# Designing a minibinder against bacterial methionine–tRNA ligase

An arginine marks this site on bacterial methionine–tRNA ligase. It sits in a turn just past a short hydrophobic strand, placing a positive charge beside nonpolar side chains and exposed backbone.

Target sequence: MSEAGKTEPVVPHPPTPPAAPAQAAQATIEDFQRLAFRVGIITAAADHPNADRLLVLTVDIGEGQPRQVVAGIRGSYEAASLVGKHVVVVANLKPAMLRGVESQGMVLAASDGTSLVLVSPEKPVPAGRPVK

Starting binder, 73 residues: MIEIDLSPIDFVRLIMQFGAAQGIKTAREAFEAFLRWLRANGLSIVKEEEVRREVEEMREDVEEFLRENAPDQ

Predicted starting complex, target first:
Amino acid sequence: MSEAGKTEPVVPHPPTPPAAPAQAAQATIEDFQRLAFRVGIITAAADHPNADRLLVLTVDIGEGQPRQVVAGIRGSYEAASLVGKHVVVVANLKPAMLRGVESQGMVLAASDGTSLVLVSPEKPVPAGRPVK
Amino acid sequence: MIEIDLSPIDFVRLIMQFGAAQGIKTAREAFEAFLRWLRANGLSIVKEEEVRREVEEMREDVEEFLRENAPDQ
């Protein structure tokens, strides 16, 4: 850190810390705000053509066209049971090819020790609303 | 140490994003660097060996992501 002349501004800021879990290190509100969490509604779901543990989800997050999201929940959910479910989507990840299918986000799930359980709003919320 | 229990495919997505941001070029290096970063922050992975296997099986997907999303310049 060096002091700039007499104009301001700027104290050099520290390196951006990695996002930290609340228990290991405290996160700032700015760390949290870097992720775009949105409510999504699953409008279609199918088995992944190339992977036994993956589902391919079609998820409405209020953008005028749905997202395709690949999720590792097939051992915990059957595709047919998912249509209409509300989920929380991480919406600002770069798209990736996952076993030959493009994924445009990530749905949140919690483990109960043996199965994955989708994270969902307790009450209905429109697709695309931010989760804060 | 806090253990994180996500599906293996979710870890692969996180490893892709982490590795690309670091300019890492191989799947193995991205995975190992992600593990070191987790440990430095008091975290570990439940089923680490299953995640390692998934990263290896998806090496081409991971490495394509790393090439396409490398830091510019």

All structures and binding effects here, however plausible, are computed rather than measured. Each mutant is built on and compared with the best design so far, initially the starting binder, and its swaps are carried forward only where stated. Swaps always refer to binder residues.

## The hydrophobic strand and its flanks

The first mutant is Ile9Asn/Met58Asp. Ile9 in helix 1 rests against target Leu54 and Leu98, while Met58 in helix 3 meets target Leu98 and Arg99. Our model suggests that the pair greatly hinders recognition of the target. No reliable binding pose emerges, probably because polar groups make poor cover for Leu98, though the two effects cannot be separated.

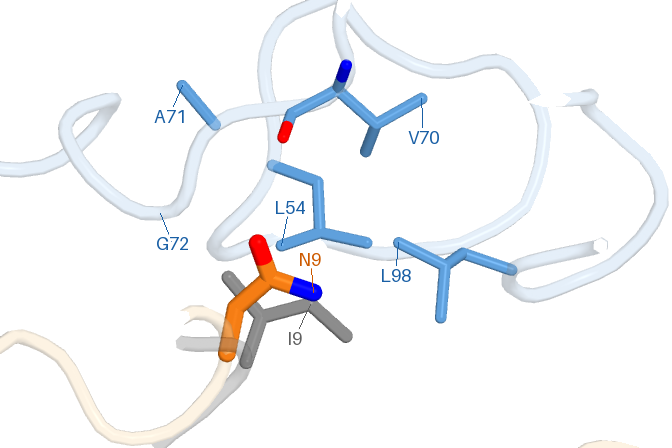
Ile9Asn, with the old side chain gray, the new one orange, and target residues including Leu54 and Leu98 blue. Only one of the repeated predictions is pictured each time, with dashes for its possible hydrogen bonds; a bond that most other predictions lack is treated as absent in the text.

Ile2Thr/Phe65Gln changes Ile2 in strand 1, which grazes target Ala24, and Phe65 in helix 3, which lies across target Lys94, Pro95 and Ala96. Predicted affinity after these swaps is sharply reduced. The binder's placement becomes uncertain, and losing the broad aromatic contact seems the likelier cause.

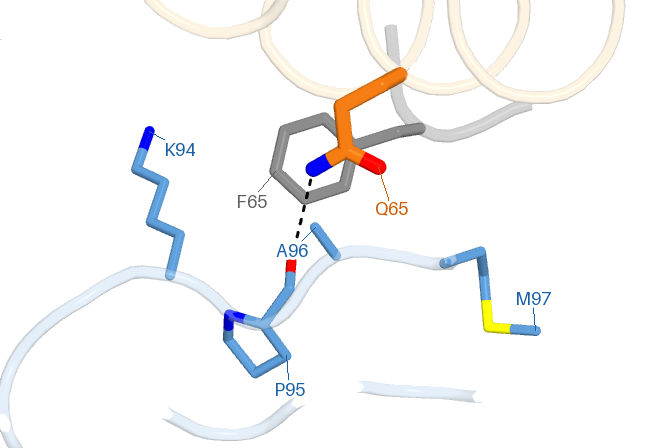
Phe65Gln beside target Lys94, Pro95, Ala96 and Met97.

Arg13Pro/Asp61Asn alters helices 1 and 3. Arg13 lies against target Leu93, Ala96 and Leu98 and hydrogen-bonds to Ser103 and the backbone of Lys94 and Gly105. Binder Asp61 touches target Met97 and bonds to the Arg99 backbone. Per the model, the pair probably lowers affinity severely. No convincing complex forms. Proline may distort helix 1, and asparagine may hold the target backbone less well than a carboxylate.

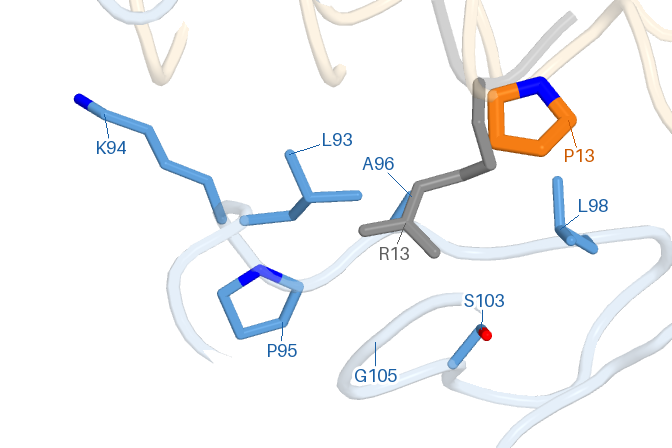
Arg13Pro among target Leu93, Lys94, Leu98, Ser103 and Gly105.

Arg13Lys/Phe65His replaces that same hydrogen-bonding arginine and the ring covering target Lys94 to Ala96. Introducing the pair leaves predicted affinity about unchanged. In a shifted pose, Lys13 contacts target Leu98 and Met106 and bonds to Ser103 and the backbone of Val70 and Gly105. Binder His65 only brushes target Pro95 and Ala96, and binder Glu54 loses its salt bridge to target Arg99. New contacts may compensate: binder Gln17 bonds to the target's Lys94 backbone, and binder Trp37 reaches target Pro17.

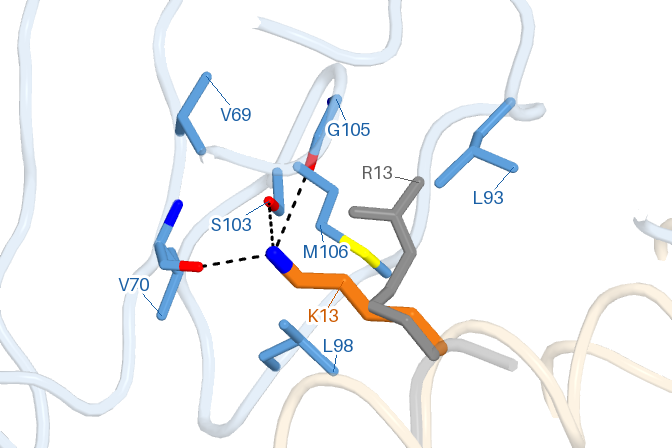
Arg13Lys among target Val70, Leu98, Ser103, Gly105 and Met106.

Glu54Lys/Phe65Asn changes two helix 3 residues, a salt-bridge partner of target Arg99 and the ring over target Pro95. Computed affinity after these swaps is much reduced. No dependable pose is found. Lysine could repel Arg99, while asparagine lacks the flat ring that phenylalanine and histidine share.

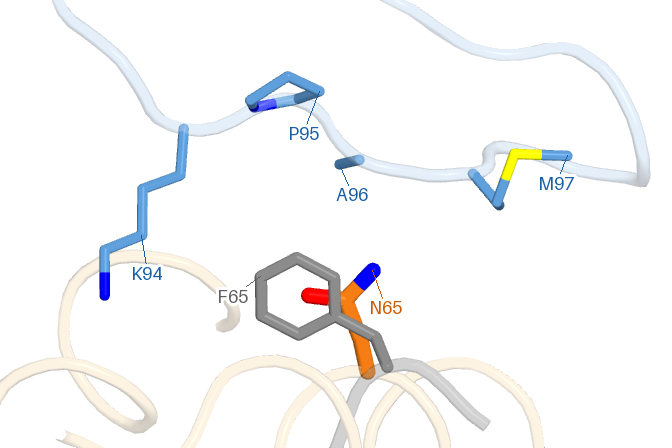
Phe65Asn beside target Lys94, Pro95 and Ala96.

In Asp5Leu/Asp10Thr, the original loop residue Asp5 hydrogen-bonds to target Ser111, and Asp10 in helix 1 leans on target Met106. Our model suggests that the pair hinders recognition. The pose is unresolved. Leucine's side chain cannot bond to serine, but either swap could be responsible.

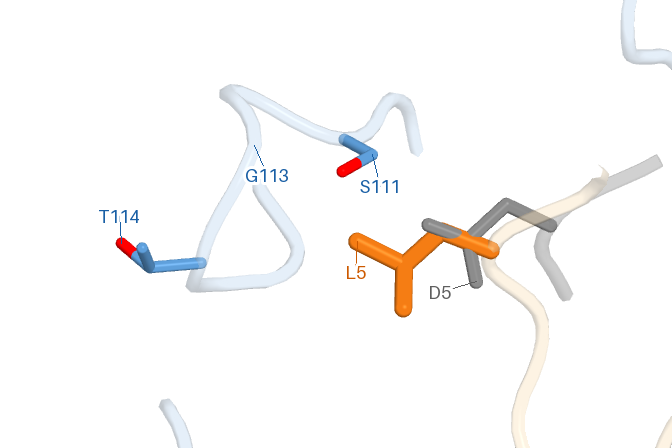
Asp5Leu near target Ser111, Gly113 and Thr114.

## The Arg99 turn and the N-terminal segment

Asp61Glu lengthens the helix 3 acid that touches target Met97 and bonds to the Arg99 backbone. Per the model, this swap probably boosts affinity. The pose adjusts, and Glu61 lies along target Met97, Leu98 and Arg99, bonding to the backbone of both Arg99 and Gly100. The extra methylene plausibly brings the carboxylate closer to the turn's amide groups. Asp61Glu is carried forward.

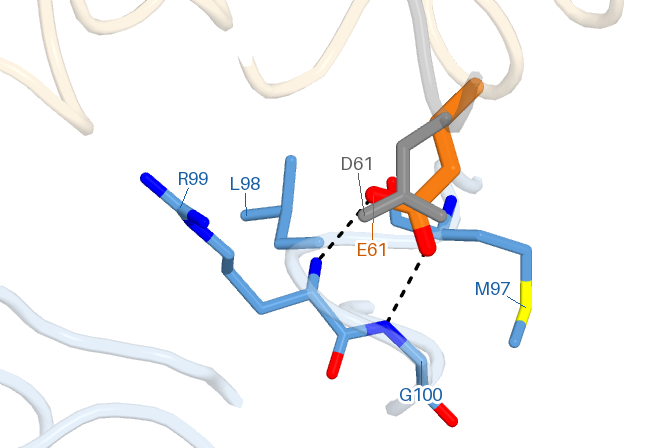
Asp61Glu beside target Met97, Leu98, Arg99 and Gly100.

Leu43Tyr changes a strand 2 residue that sits against Ala24 in the target's N-terminal segment. Introducing it greatly decreases predicted affinity. The binder cannot be placed reliably, perhaps because the larger, stiffer side chain crowds this contact or disturbs the binder's own fold.

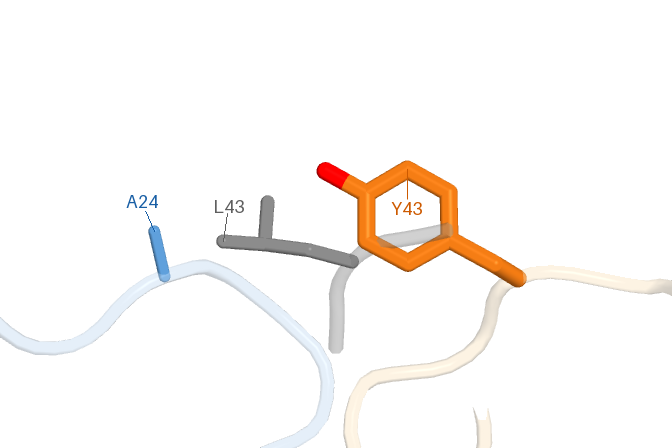
Leu43Tyr, overlaid on the earlier design's pose, near target Ala24.

## Around Leu98 and Met106

The next mutant is Arg13Val/Glu29Arg. Arg13 now touches target Leu93, Ala96 and Met106 and bonds to the backbone of Lys94 and Ser103. Binder Glu29 in helix 2 has no lasting target contact. Our model suggests that the pair greatly enhances recognition. The binder resettles with Val13 against target Leu98 and Met106, while Arg29 likewise finds no steady partner on the target. A nonpolar residue may suit this patch better than a partly buried charge, but an indirect contribution from Arg29 is also possible. Both swaps are kept.

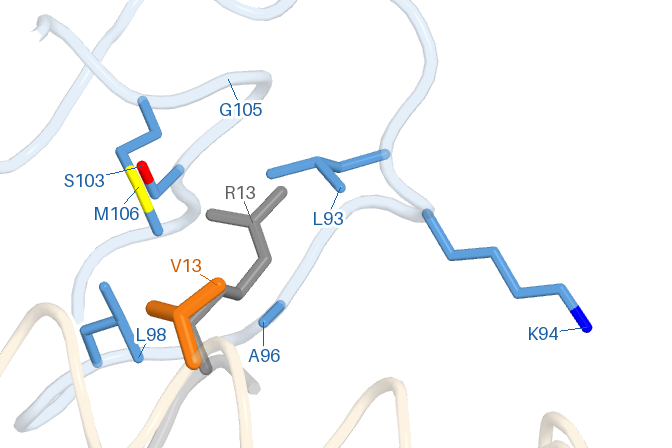
Arg13Val among target Leu93, Ala96, Leu98 and Met106.

Met16Ile alters the helix 1 residue covering target Ala96 and Leu98. Modelled affinity after the swap is sharply reduced. The pose moves, Ile16 only skims Ala96, and binder Glu61 also loses touch with Leu98. A shorter, branched side chain apparently lacks methionine's flexible reach.

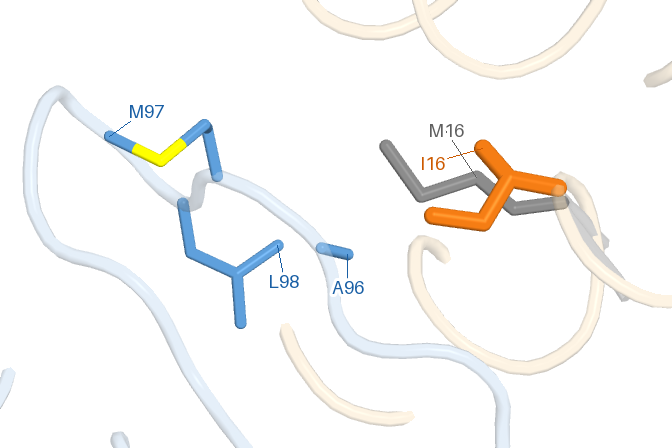
Met16Ile opposite target Ala96, Met97 and Leu98.

Glu61Lys reverses the charge of the residue bonded to the backbone of target Arg99 and Gly100. Per the model, it probably lowers affinity by a wide margin. No trustworthy pose remains, likely because lysine cannot accept hydrogen bonds from those amides and brings positive charge toward Arg99.

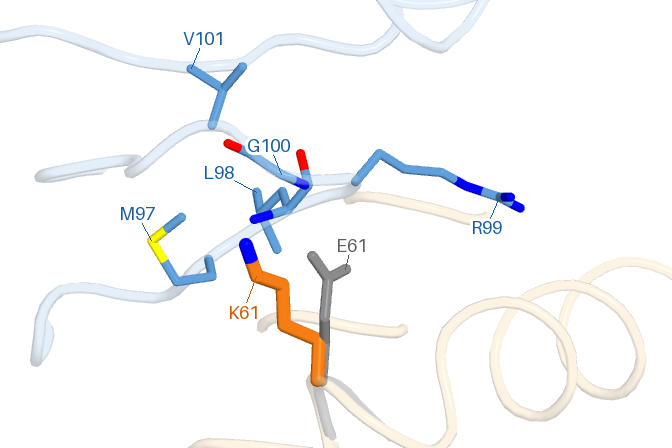
Glu61Lys, overlaid on the earlier design's pose, beside target Met97 through Val101.

## The Ala25, Met106 and Ser111 contacts

Asn41Met changes a helix 2 residue resting on target Ala25. Introducing it leaves expected affinity essentially unchanged. In a shifted pose, Met41 touches target Pro17 and Ala25 and forms a backbone-to-backbone hydrogen bond with Ala25. These additions bring no evident benefit, possibly because this proline-rich stretch is mobile.

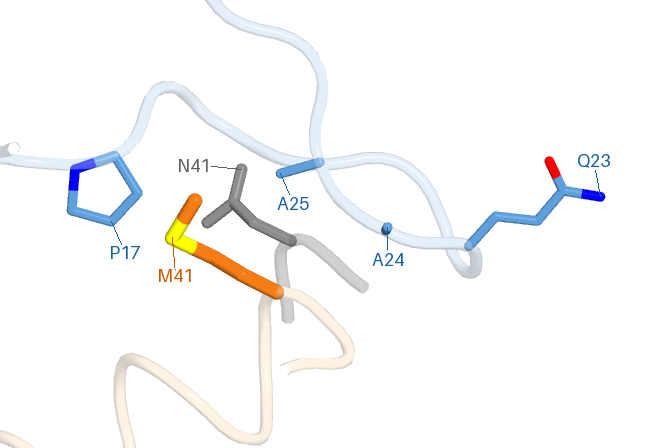
Asn41Met near target Pro17, Gln23, Ala24 and Ala25.

Asp10Arg/Asn41Gln replaces the aspartate against target Met106 and the asparagine against target Ala25. Predicted affinity after the pair is greatly reduced. Both contacts survive a change of pose, and Arg10 adds a bond to the target's Val107 backbone, so the contacts do not explain the loss.

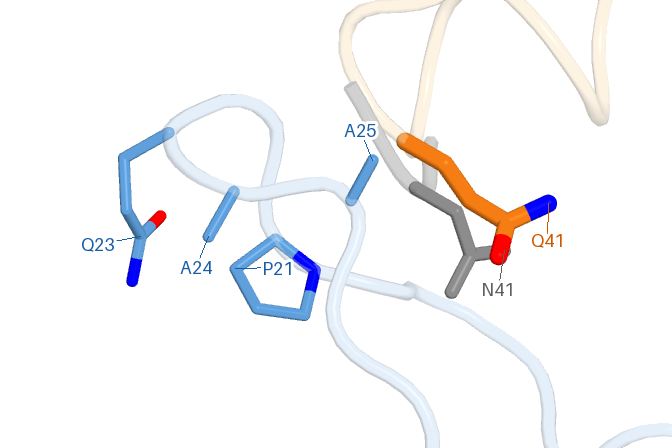
Asn41Gln near target Pro21, Gln23, Ala24 and Ala25.

Asp5Glu/Asp10Ala changes the aspartates that meet target Ser111 and Met106, respectively. Our model suggests that this strongly hinders recognition. The binder shifts, yet Glu5 still bonds to Ser111 and Ala10 still touches Met106. Again the contacts offer no explanation, although replacing Asp10 is a recurring feature of mutants predicted to bind less well.

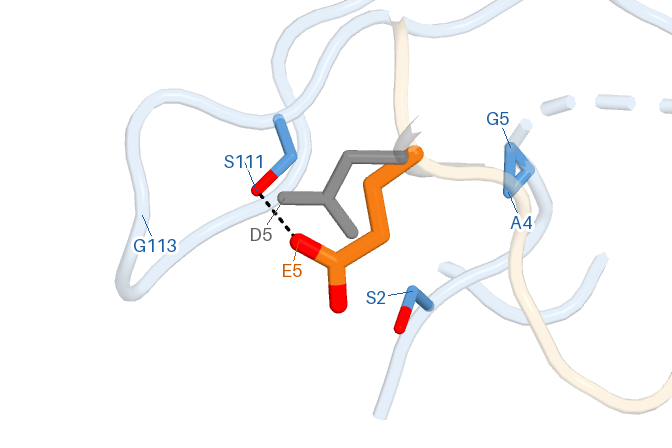
Asp5Glu near target Ser2, Ala4, Ser111 and Gly113.

## The stretch from Lys94 to Gly100

In Met16Arg/Glu54Tyr, the original methionine covers target Ala96 and Leu98, and the glutamate now forms salt bridges with target Arg53 and Arg99. Per the model, the pair probably lowers affinity substantially. No clear pose results. Putting charge on a nonpolar patch and removing the arginines' acidic partner could both contribute.

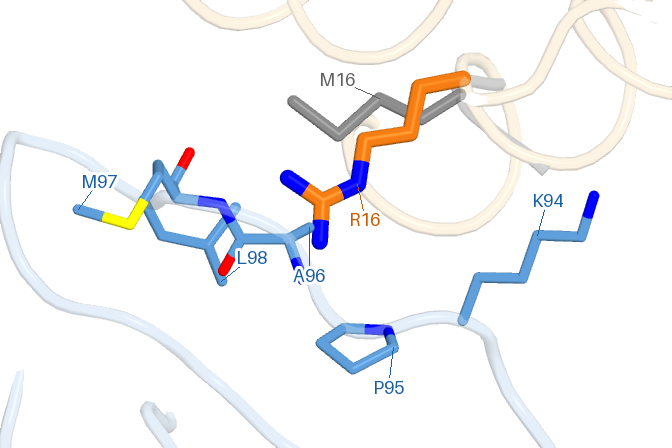
Met16Arg, overlaid on the earlier design's pose, beside target Lys94 through Leu98.

Glu57Lys/Asn69Ala lies in helix 3, where Glu57 pairs with target Arg99 and Asn69 both touches target Lys94 and bonds to it through the binder backbone. Introducing the pair markedly decreases computed affinity. In the altered pose, Lys57 sits close to Arg99, and Ala69 scarcely reaches Lys94. Charge repulsion and looser packing are both plausible causes.

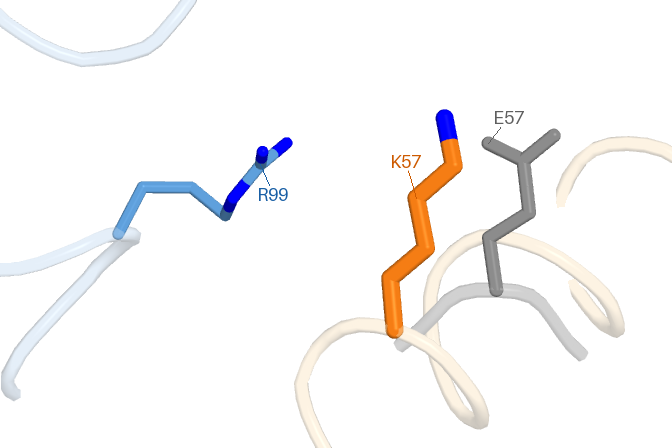
Glu57Lys beside target Arg99.

Glu61Met/Phe65Ile replaces the acid bonded to the target's Arg99 turn and the ring lying over target Lys94 to Ala96. Expected affinity after these swaps is far lower. The binder finds no well-defined position. Hydrophobicity alone seems insufficient, since methionine lacks the carboxylate and isoleucine the flat face.

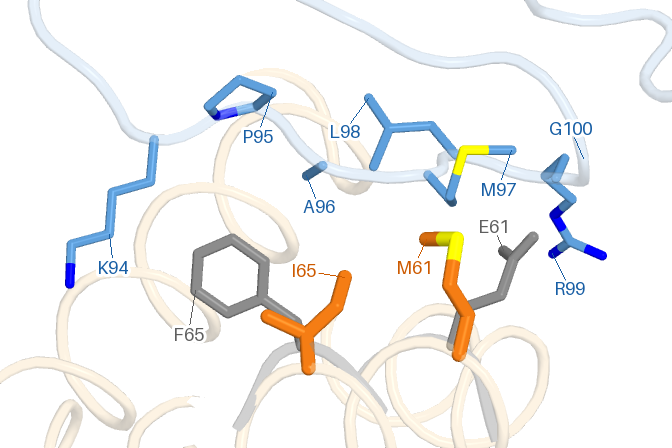
Glu61Met/Phe65Ile, overlaid on the earlier design's pose, along target Lys94 through Gly100.

## Helix 1 and the preceding loop

Val13Tyr/Leu14Ala changes neighbours in helix 1: Val13 touches target Leu98 and Met106, and binder Leu14 also meets Met106. Our model suggests that the pair enhances recognition. As the pose shifts, Tyr13 nestles among target Leu93, Ala96, Leu98, Gly105 and Met106 and bonds to the backbone of Lys94, Ser103 and Gly105. Binder Ala14 meets target Pro14, while binder Glu61 lets go of target Leu98. Tyrosine seems to combine nonpolar packing with arginine-like backbone bonding, and alanine may make room, though neither is tested alone. Both swaps are kept.

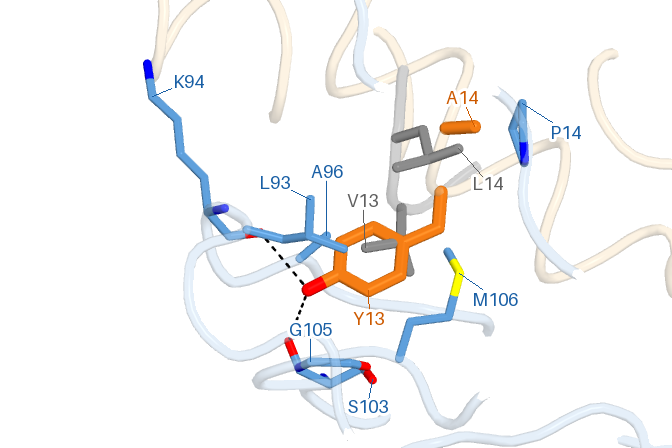
Val13Tyr/Leu14Ala among target Pro14, Leu93, Lys94, Ser103, Gly105 and Met106.

Asp5Glu, now alone, lengthens the loop acid bonded to target Ser111. Per the model, it probably does not alter affinity appreciably. Glu5 keeps the bond despite a shift in pose, suggesting that either acid serves. This points to Asp10Ala as the cost in the earlier pairing, although the background has since changed. Asp5 stays.

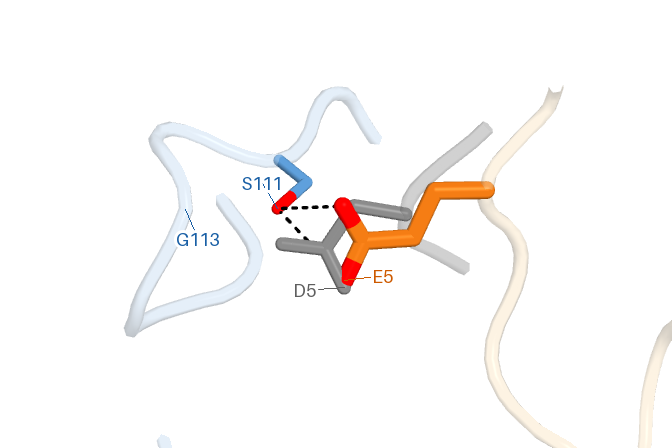
Asp5Glu beside target Ser111 and Gly113.

## The whole interface

The best design overall carries Arg13Tyr/Leu14Ala/Glu29Arg/Asp61Glu. It is predicted to bind far better than the starting binder, with a confidently modelled interface.

Final sequence: MIEIDLSPIDFVYAIMQFGAAQGIKTARRAFEAFLRWLRANGLSIVKEEEVRREVEEMREEVEEFLRENAPDQ

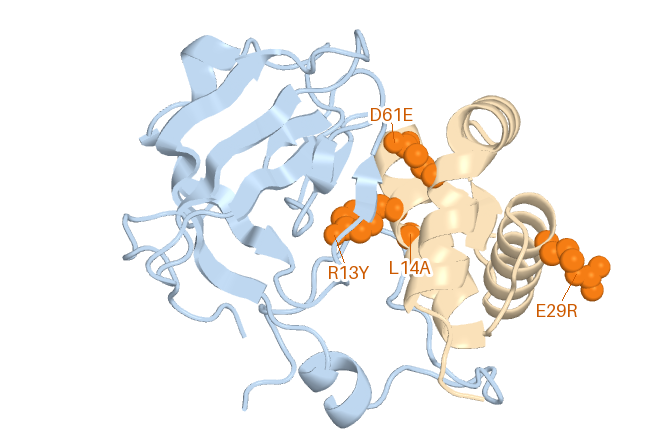
The final complex, with the target pale blue, the binder pale orange and side chains that differ from the start as orange spheres.

The predictions favor a binder that surrounds target Leu98 with nonpolar side chains and hydrogen-bonds to the nearby backbone. Binder Ile9, Met16 and Met58 supply that cover, with the clearest evidence for a long, flexible residue at 16. At position 13 they favor tyrosine, accompanied by Ala14, its ring against the hydrophobic patch and its hydroxyl available to the backbone. Position 65 appears to prefer a flat ring. Arg29 is present, but its own contribution is unknown.

Around target Arg99, the predictions favor acids: glutamate at binder position 61 to reach the turn's backbone, and glutamates at 54 and 57 for salt bridges. Binder Glu50 similarly pairs with target Arg53. Either acid at position 5 suits target Ser111, and binder Asp10 seems worth keeping, although its contacts do not reveal why.

Single swaps argue against lysine at 61, isoleucine at 16 and tyrosine at 43. Paired swaps argue more tentatively against polar residues at 9 and 58, proline at 13, and positive charge at 10, 16, 54 or 57. Extra contacts from position 41 to the target's N-terminal segment bring no predicted gain.